# Designing a minibinder against Csm2

A binder at this site has to cover a stretch of nonpolar helical surface while accommodating the acidic and basic side chains around it. The target is Csm2, a CRISPR system Cms protein from Nostocales, and the binder is a helical protein of 71 residues. Every structure here is modelled, and every effect on binding is a computer's prediction rather than a measurement.

Target sequence, possibly a single domain: MRELVKHAEQFGPYLKQQRLETNQVRKFLDAVNRLKADLGETGDFTKIETEVVLLKPKLAYAAARQRAAKPLGDVMSVAIDKVHSKEDFERLVQLLESIIAYHKAEGGK

Starting binder: SNELEEILRKYAGSSASELIKELEKYATKVIAEFFDGGSRRAELAKELSEIIDALSVAYALEEEEEEEANN

Co-folded model of the target and the binder:
Amino acid sequence: MRELVKHAEQFGPYLKQQRLETNQVRKFLDAVNRLKADLGETGDFTKIETEVVLLKPKLAYAAARQRAAKPLGDVMSVAIDKVHSKEDFERLVQLLESIIAYHKAEGGK
Amino acid sequence: SNELEEILRKYAGSSASELIKELEKYATKVIAEFFDGGSRRAELAKELSEIIDALSVAYALEEEEEEEANN
Repeated sequence: MRELVKHAEQFGPYLKQQRLETNQVRKFLDAVNRLKADLGETGDFTKIETEVVLLKPKLAYAAARQRAAKPLGDVMSVAIDKVHSKEDFERLVQLLESIIAYHKAEGGK
Repeated sequence: SNELEEILRKYAGSSASELIKELEKYATKVIAEFFDGGSRRAELAKELSEIIDALSVAYALEEEEEEEANN
């Protein structure tokens, strides 16, 4: 086991073996996209603010069911703490979509 | 990136817990930069995707280390 960590230059092949499954991420993405649509209709971040915070336990639940979702969940939970406005929420959506796109490009589903 | 590779090399002989802490610290920094904006948002998002992959491996290593300690 420690030999995997000692071979940092070979870390890339092990990253491929730990692929993130997109089905659990899809449920989170669906929730985020619904909030995006709600925000687009009202223009008022305060109307979704509580639901944005509630994304954090949803991420924790996904990680509990699928270990591969924990790293994404941890990163997104930190990012959610940065969200205090409509513009911040738009950045959160952009970040999430970009991470998923890069994961799919690396051979994810 | 060069910074992620340095972390992986520096902590290659460390416990998985120490590697995880450093990766989380770096991820927090990159997230803050992403929200502060600028022209590097695409690069920062790609870096976070790479950090997420590294954390995936580090958590698997931590689980194996815990199993070895119990044997």

Each round mutates the current lead, initially the starting binder, and is compared with it. Target residues are labelled as such; all others belong to the binder.

## The nonpolar face and its flanks

Round 1 puts valine in place of Ala12 and histidine in place of Phe35, and predicted affinity falls sharply. In the lead, loop residue Ala12 touches target Val5 and Lys6, while Phe35 on helix 2 sits among target Ala79, Lys82, Val83, Asp88, Arg91 and Leu92. The variant cannot be placed on the target with confidence. Valine may crowd the loop, or polar histidine may suit the ring's surroundings poorly, but the effects cannot be separated.

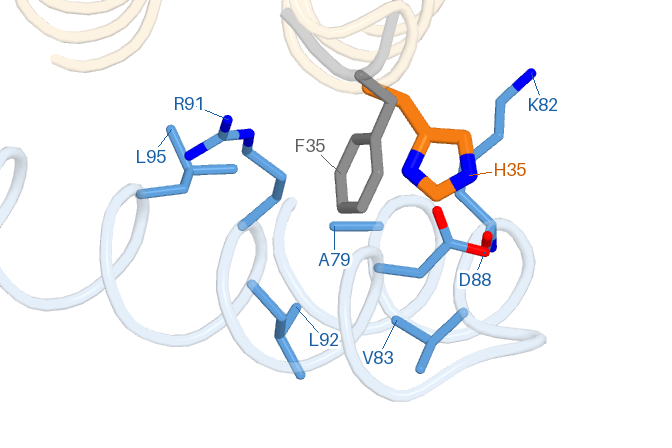
Histidine in place of Phe35, overlaid on the lead's pose near target Ala79, Val83 and Leu92, with the old side chain gray, the new one orange and target residues blue. The close-ups each come from a single predicted structure, whose polar contacts are dashed; the text goes by what most predictions agree on, which may be fewer bonds.

With valine in place of Ile31 and threonine in place of Ile52, predicted affinity increases in round 2. On helix 2, Val31 keeps target Val78 and Ala79 but releases target Val75. On helix 3, Thr52 keeps target Pro71 and Leu72 but releases target Val75 and Ile99. Leu48 now reaches target Val75, Ser49 reaches target Ile99, and Ala12 gains a backbone hydrogen bond to target Arg2, although Ala42 loses one to target Tyr102. The smaller side chains may let the helices settle better, though neither can be credited alone. This variant becomes the current lead.

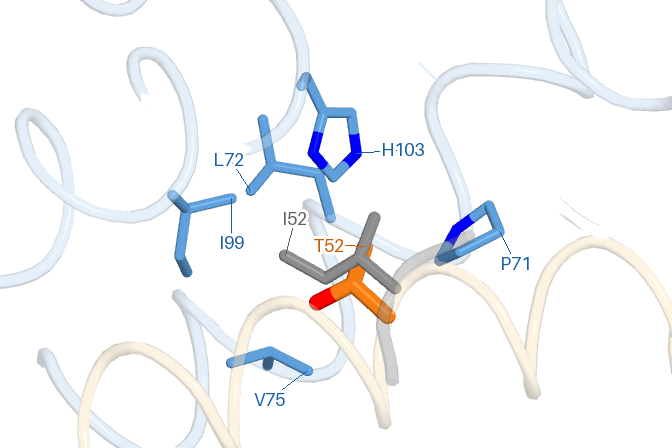
Threonine in place of Ile52, with target Pro71, Leu72, Val75 and Ile99.

Round 3, isoleucine in place of Leu55, is inferior by the score. Both isomers touch target Pro71 from helix 3, but Leu48 loses target Val75 and Asp53 loses target Phe11. Isoleucine branches closer to the backbone, which may disturb how this helix lies against the target.

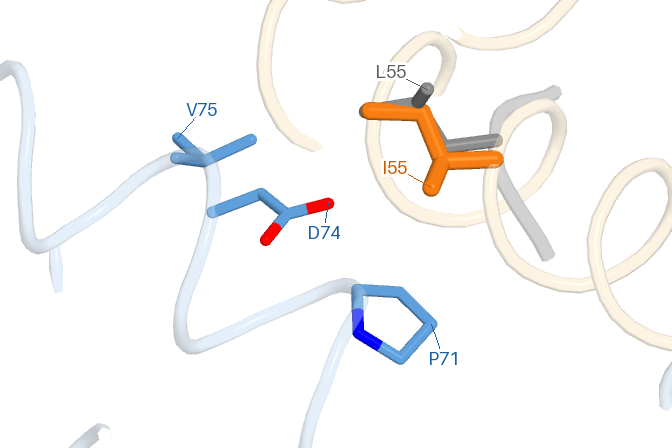
Isoleucine in place of Leu55, beside target Pro71, Asp74 and Val75.

## Around target Asp74 and the first helix

Lysine in place of Glu24 makes predicted affinity rise in round 4. The glutamate on helix 2 lies close to target Asp74, acid against acid, whereas lysine packs against that residue and forms a salt bridge with it. Turning repulsion into attraction probably outweighs the new proximity to positively charged target Lys70. The current lead now carries Lys24 along with Val31 and Thr52.

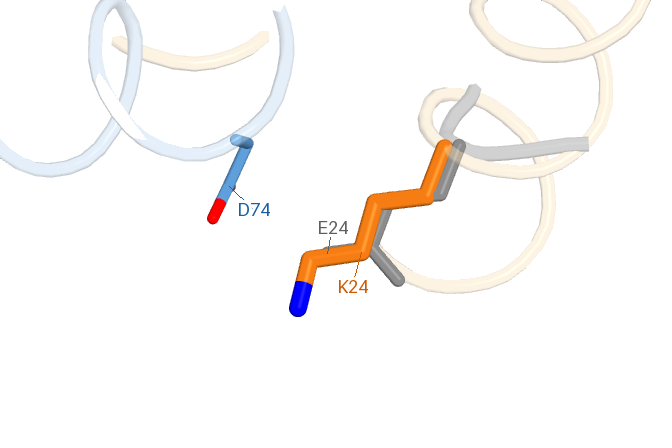
Lysine in place of Glu24, next to target Asp74.

Round 5 tries proline in place of Tyr11, and predicted affinity holds steady. Either residue, at the end of helix 1, only grazes target Arg2. The backbone hydrogen bonds from Ala12 and Ser14 to that arginine disappear, while Leu8 gains target Val5 and Ser49 bonds to the backbone of target Ile99. These shifts may offset each other, and the lead is unchanged.

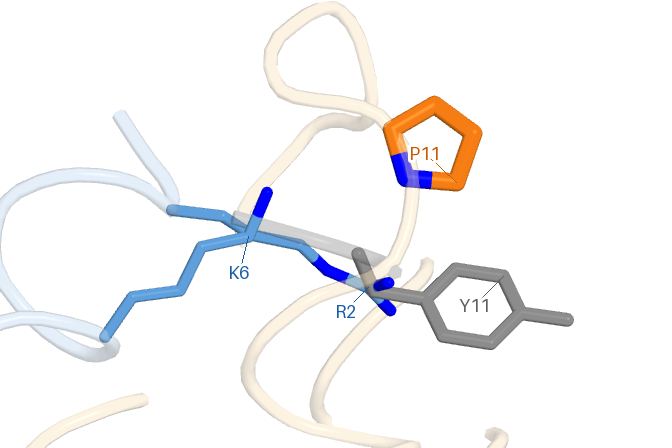
Proline in place of Tyr11, near target Arg2 and Lys6, with the earlier binder overlaid on the new pose.

In round 6, phenylalanine in place of Leu55 and isoleucine in place of Glu64 together decrease predicted affinity. The ring extends beyond target Pro71 to target Asp74 and Val75, but Lys24 loses its salt bridge, perhaps because the ring intrudes on it. Further along helix 3, Ile64 fails to keep the glutamate's contact with target Met1. Either mutation could be responsible.

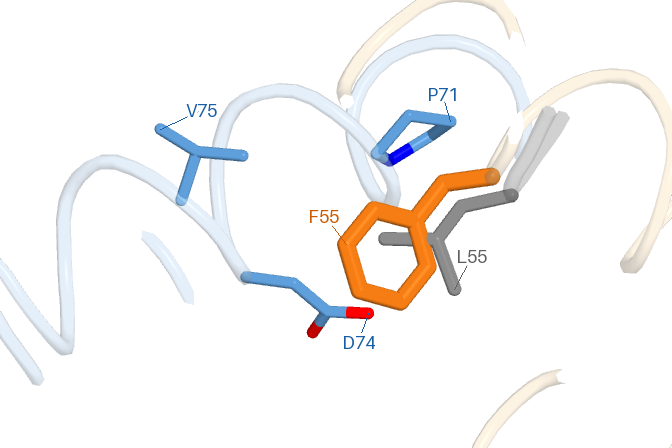
Phenylalanine in place of Leu55, with target Pro71, Asp74 and Val75.

## Helix 3 and the polar margins

Glutamate in place of Ala60 leaves predicted affinity about level in round 7. Alanine touches target Met1, whereas the longer glutamate hydrogen-bonds to target Tyr14 and Gln18. Meanwhile Leu19 loses target Val5 and Val57 loses target Leu4. Hydrogen bonds at a margin compete with water and may only repay the lost packing, so Ala60 stays.

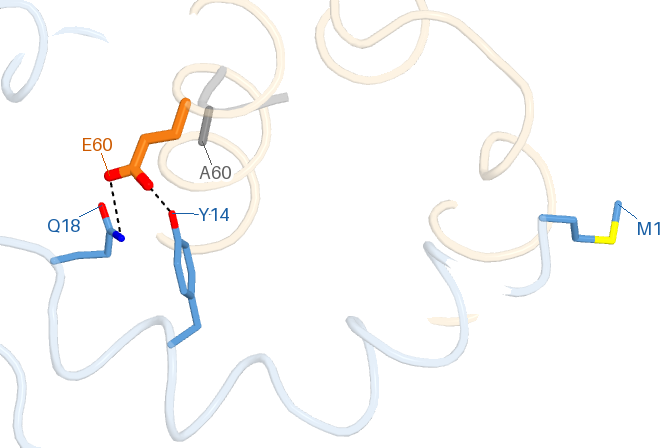
Glutamate in place of Ala60, with target Met1, Tyr14 and Gln18.

Round 8, arginine in place of Lys24, is equivalent by the score. Arginine keeps both the packing and the salt bridge with target Asp74, suggesting that the positive charge matters more than the group that carries it. The lead retains lysine.

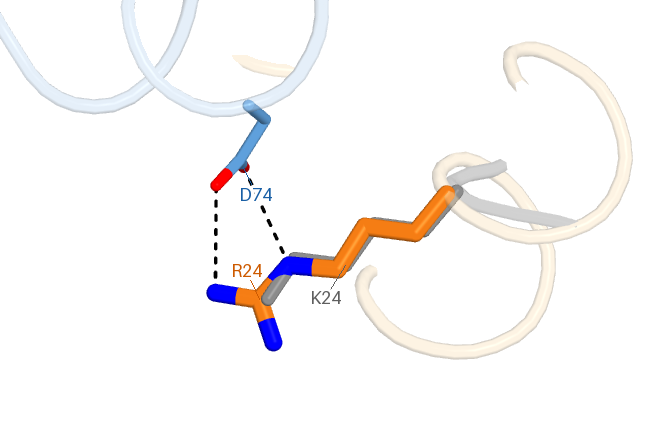
Arginine in place of Lys24, next to target Asp74.

Round 9 combines proline in place of Ser15 with phenylalanine in place of Asp53, and predicted affinity scarcely moves. Loop position 15 has no lasting target contact in either form. Asp53 touches target Leu15 and lies near the like-charged target Glu106; phenylalanine removes that repulsion and also packs against target Gln18, Tyr102, His103 and Glu106. However, the binder shifts and the loop's hydrogen bonds to target Arg2 are lost, possibly cancelling any benefit. Neither mutation is kept.

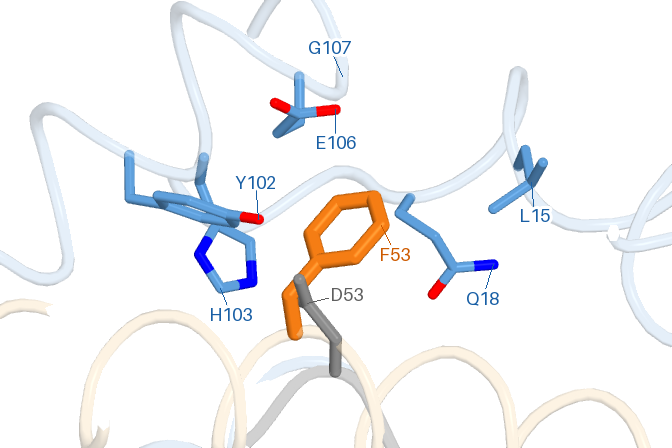
Phenylalanine in place of Asp53, among target Leu15, Gln18, Tyr102, His103 and Glu106.

With asparagine in place of Lys46 and phenylalanine in place of Tyr59, predicted affinity falls in round 10. Asn46 touches target Tyr102 as the lysine does. Phe59 still rests on target Lys70 and Pro71, but without a hydroxyl it loses the hydrogen bond to target Asp74. Val57 and Glu64 also part from target Met1. The missing bond is a plausible cause, although the paired mutations leave that unproven.

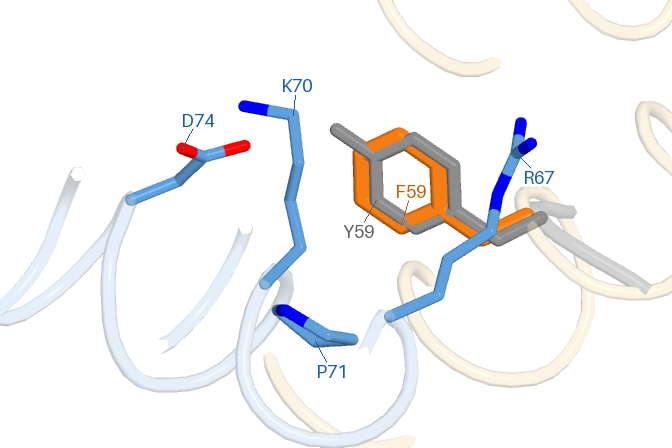
Phenylalanine in place of Tyr59, with target Arg67, Lys70, Pro71 and Asp74.

Round 11 brings arginine in place of Lys24 and aspartate in place of Glu63, with little change in predicted affinity. Arg24 again pairs with target Asp74, and the shorter Asp63 still forms a salt bridge with target Arg67. Both charge pairs survive, which probably explains the tie, and the lead stands.

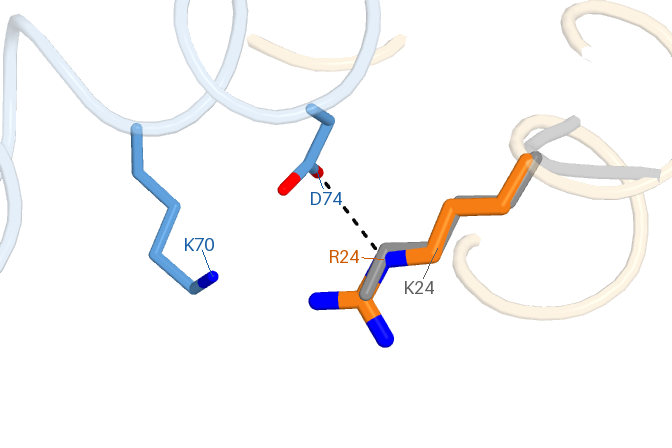
Arginine in place of Lys24, with target Lys70 and Asp74.

For glutamate in place of Ala54, in round 12, predicted affinity is much the same. Alanine touches target Phe11, while glutamate finds no stable partner. Leu8 also loses target Phe11, and Ala12 loses target Arg2 and Lys6. The contacts do not explain why these losses cost so little. The mutation is not adopted.

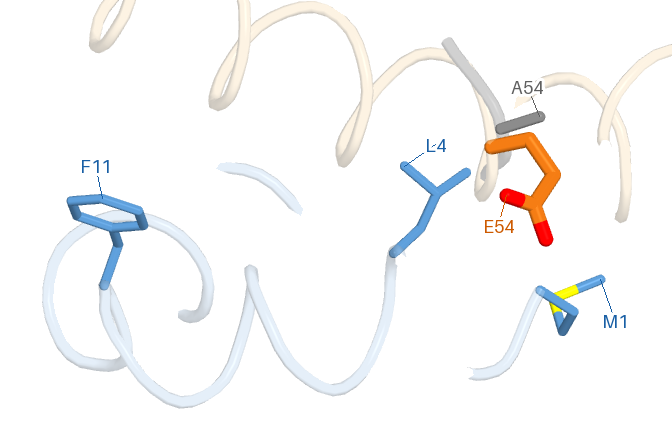
Glutamate in place of Ala54, near target Met1, Leu4 and Phe11.

Round 13 puts glutamate in place of Lys24 and leucine in place of Ala32, and predicted affinity decreases steeply. The salt bridge with target Asp74 reverts to a meeting of like charges, and Tyr59 no longer packs against that aspartate. Leu32 rests on target Lys82, which alanine only brushes. Round 4 implicates the charge reversal, but leucine may add to the loss.

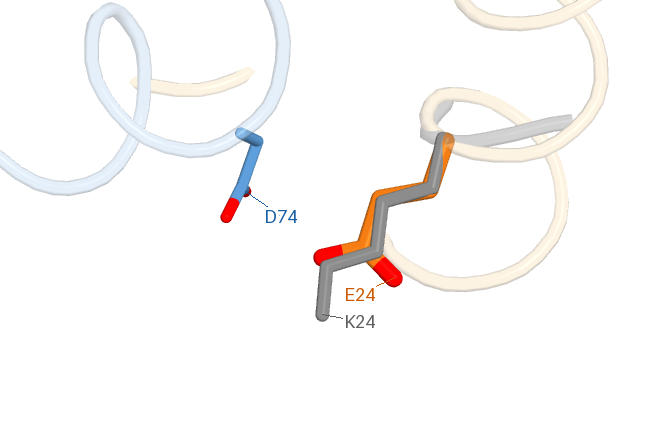
Glutamate in place of Lys24, next to target Asp74.

Glutamine in place of Glu63 proves comparable by the score in round 14. The salt bridge with target Arg67 becomes a hydrogen bond, and the packing remains. A neutral polar partner appears sufficient here, though the lead keeps its glutamate.

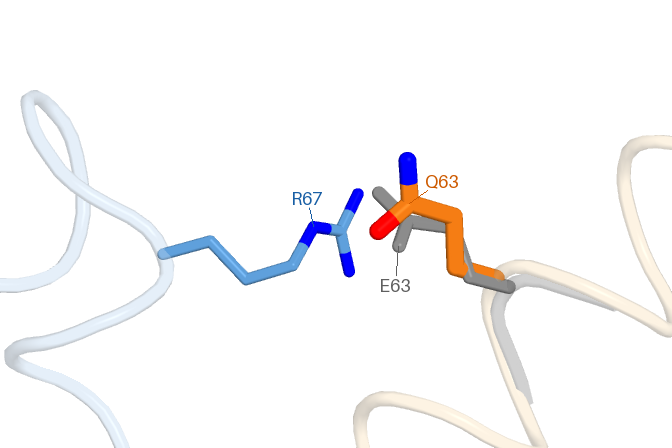
Glutamine in place of Glu63, beside target Arg67.

## Nonpolar contacts across the helices

In round 15, arginine in place of Leu8 and alanine in place of Leu55 give a variant far inferior by the score. Leu8 on helix 1 packs against target Phe11, whereas arginine merely skims target Val5, and the loop's hydrogen bonds to target Arg2 vanish. Ala55 still touches target Pro71 but offers less nonpolar surface. Removing either leucine could weaken the interface or the binder's own packing.

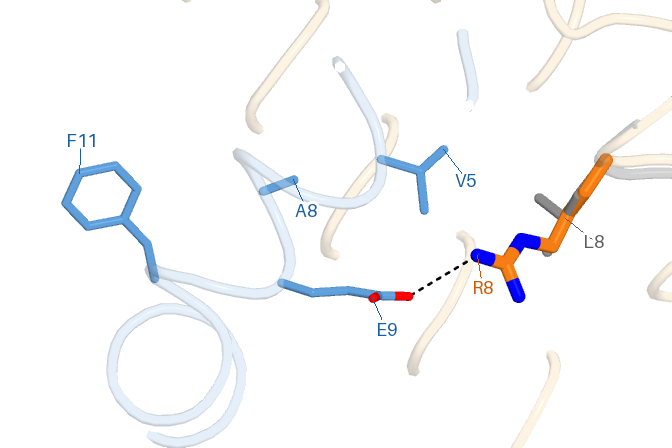
Arginine in place of Leu8, with target Val5, Ala8, Glu9 and Phe11.

Round 16 introduces tyrosine in place of Phe35 and isoleucine in place of Leu48, and predicted affinity falls. Tyr35 keeps most of the phenylalanine's neighbours and adds hydrogen bonds to target Ala79 and Arg91, but loses target Leu92. Ile48 holds target Leu95 and gives up target Val75. The new bonds may not compensate for poorer nonpolar packing, though neither mutation is tested alone.

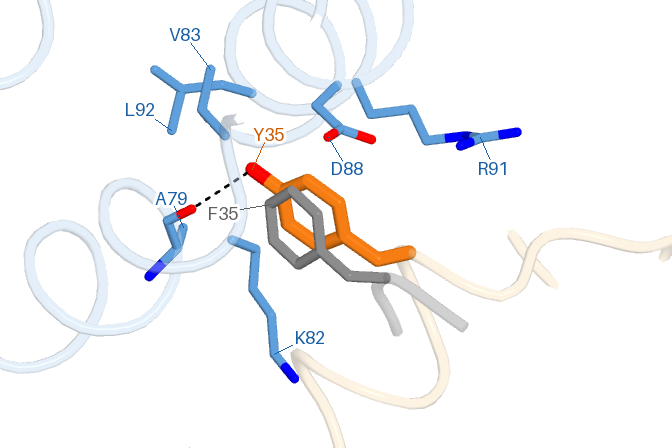
Tyrosine in place of Phe35, among target Ala79, Lys82, Val83, Asp88, Arg91 and Leu92.

## The whole interface

The best design is the round 4 variant, with lysine in place of Glu24, valine in place of Ile31 and threonine in place of Ile52. Its predicted affinity is far above that of the start, and its interface is modelled with confidence.

Final binder: SNELEEILRKYAGSSASELIKELKKYATKVVAEFFDGGSRRAELAKELSEITDALSVAYALEEEEEEEANN

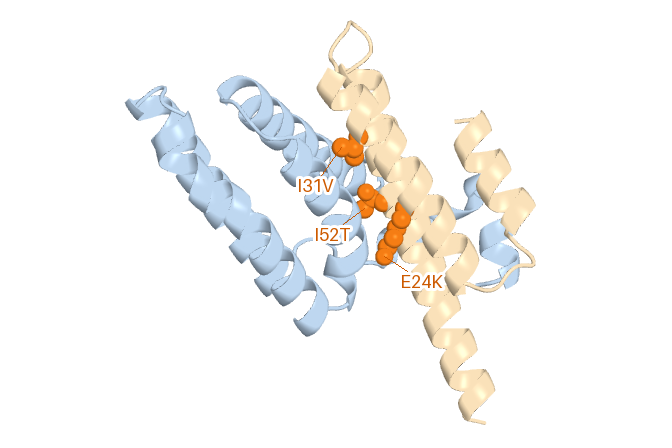
The final complex, with the target pale blue, the binder pale orange and side chains that differ from the start as orange spheres.

The predictions favor a positive side chain at position 24, lysine or arginine, facing target Asp74. They also favor the smaller pair Val31 and Thr52 against target Val78, Ala79 and Pro71, and leucine at 55 beside that proline. Evidence from paired mutations supports keeping Phe35 in its pocket by target Leu92, Leu48 on target Val75 and Leu95, Leu8 on target Phe11, and Tyr59 with its hydroxyl on target Asp74.

The margins are more tolerant in the models: position 63 accepts glutamate, aspartate or glutamine opposite target Arg67, and the mutations tried at 11, 15, 53, 54 and 60 make little difference. The predictions argue against an acid at 24, isoleucine at 55 and, less certainly, other sizes at 55 or more polar replacements for Leu8 and Phe35.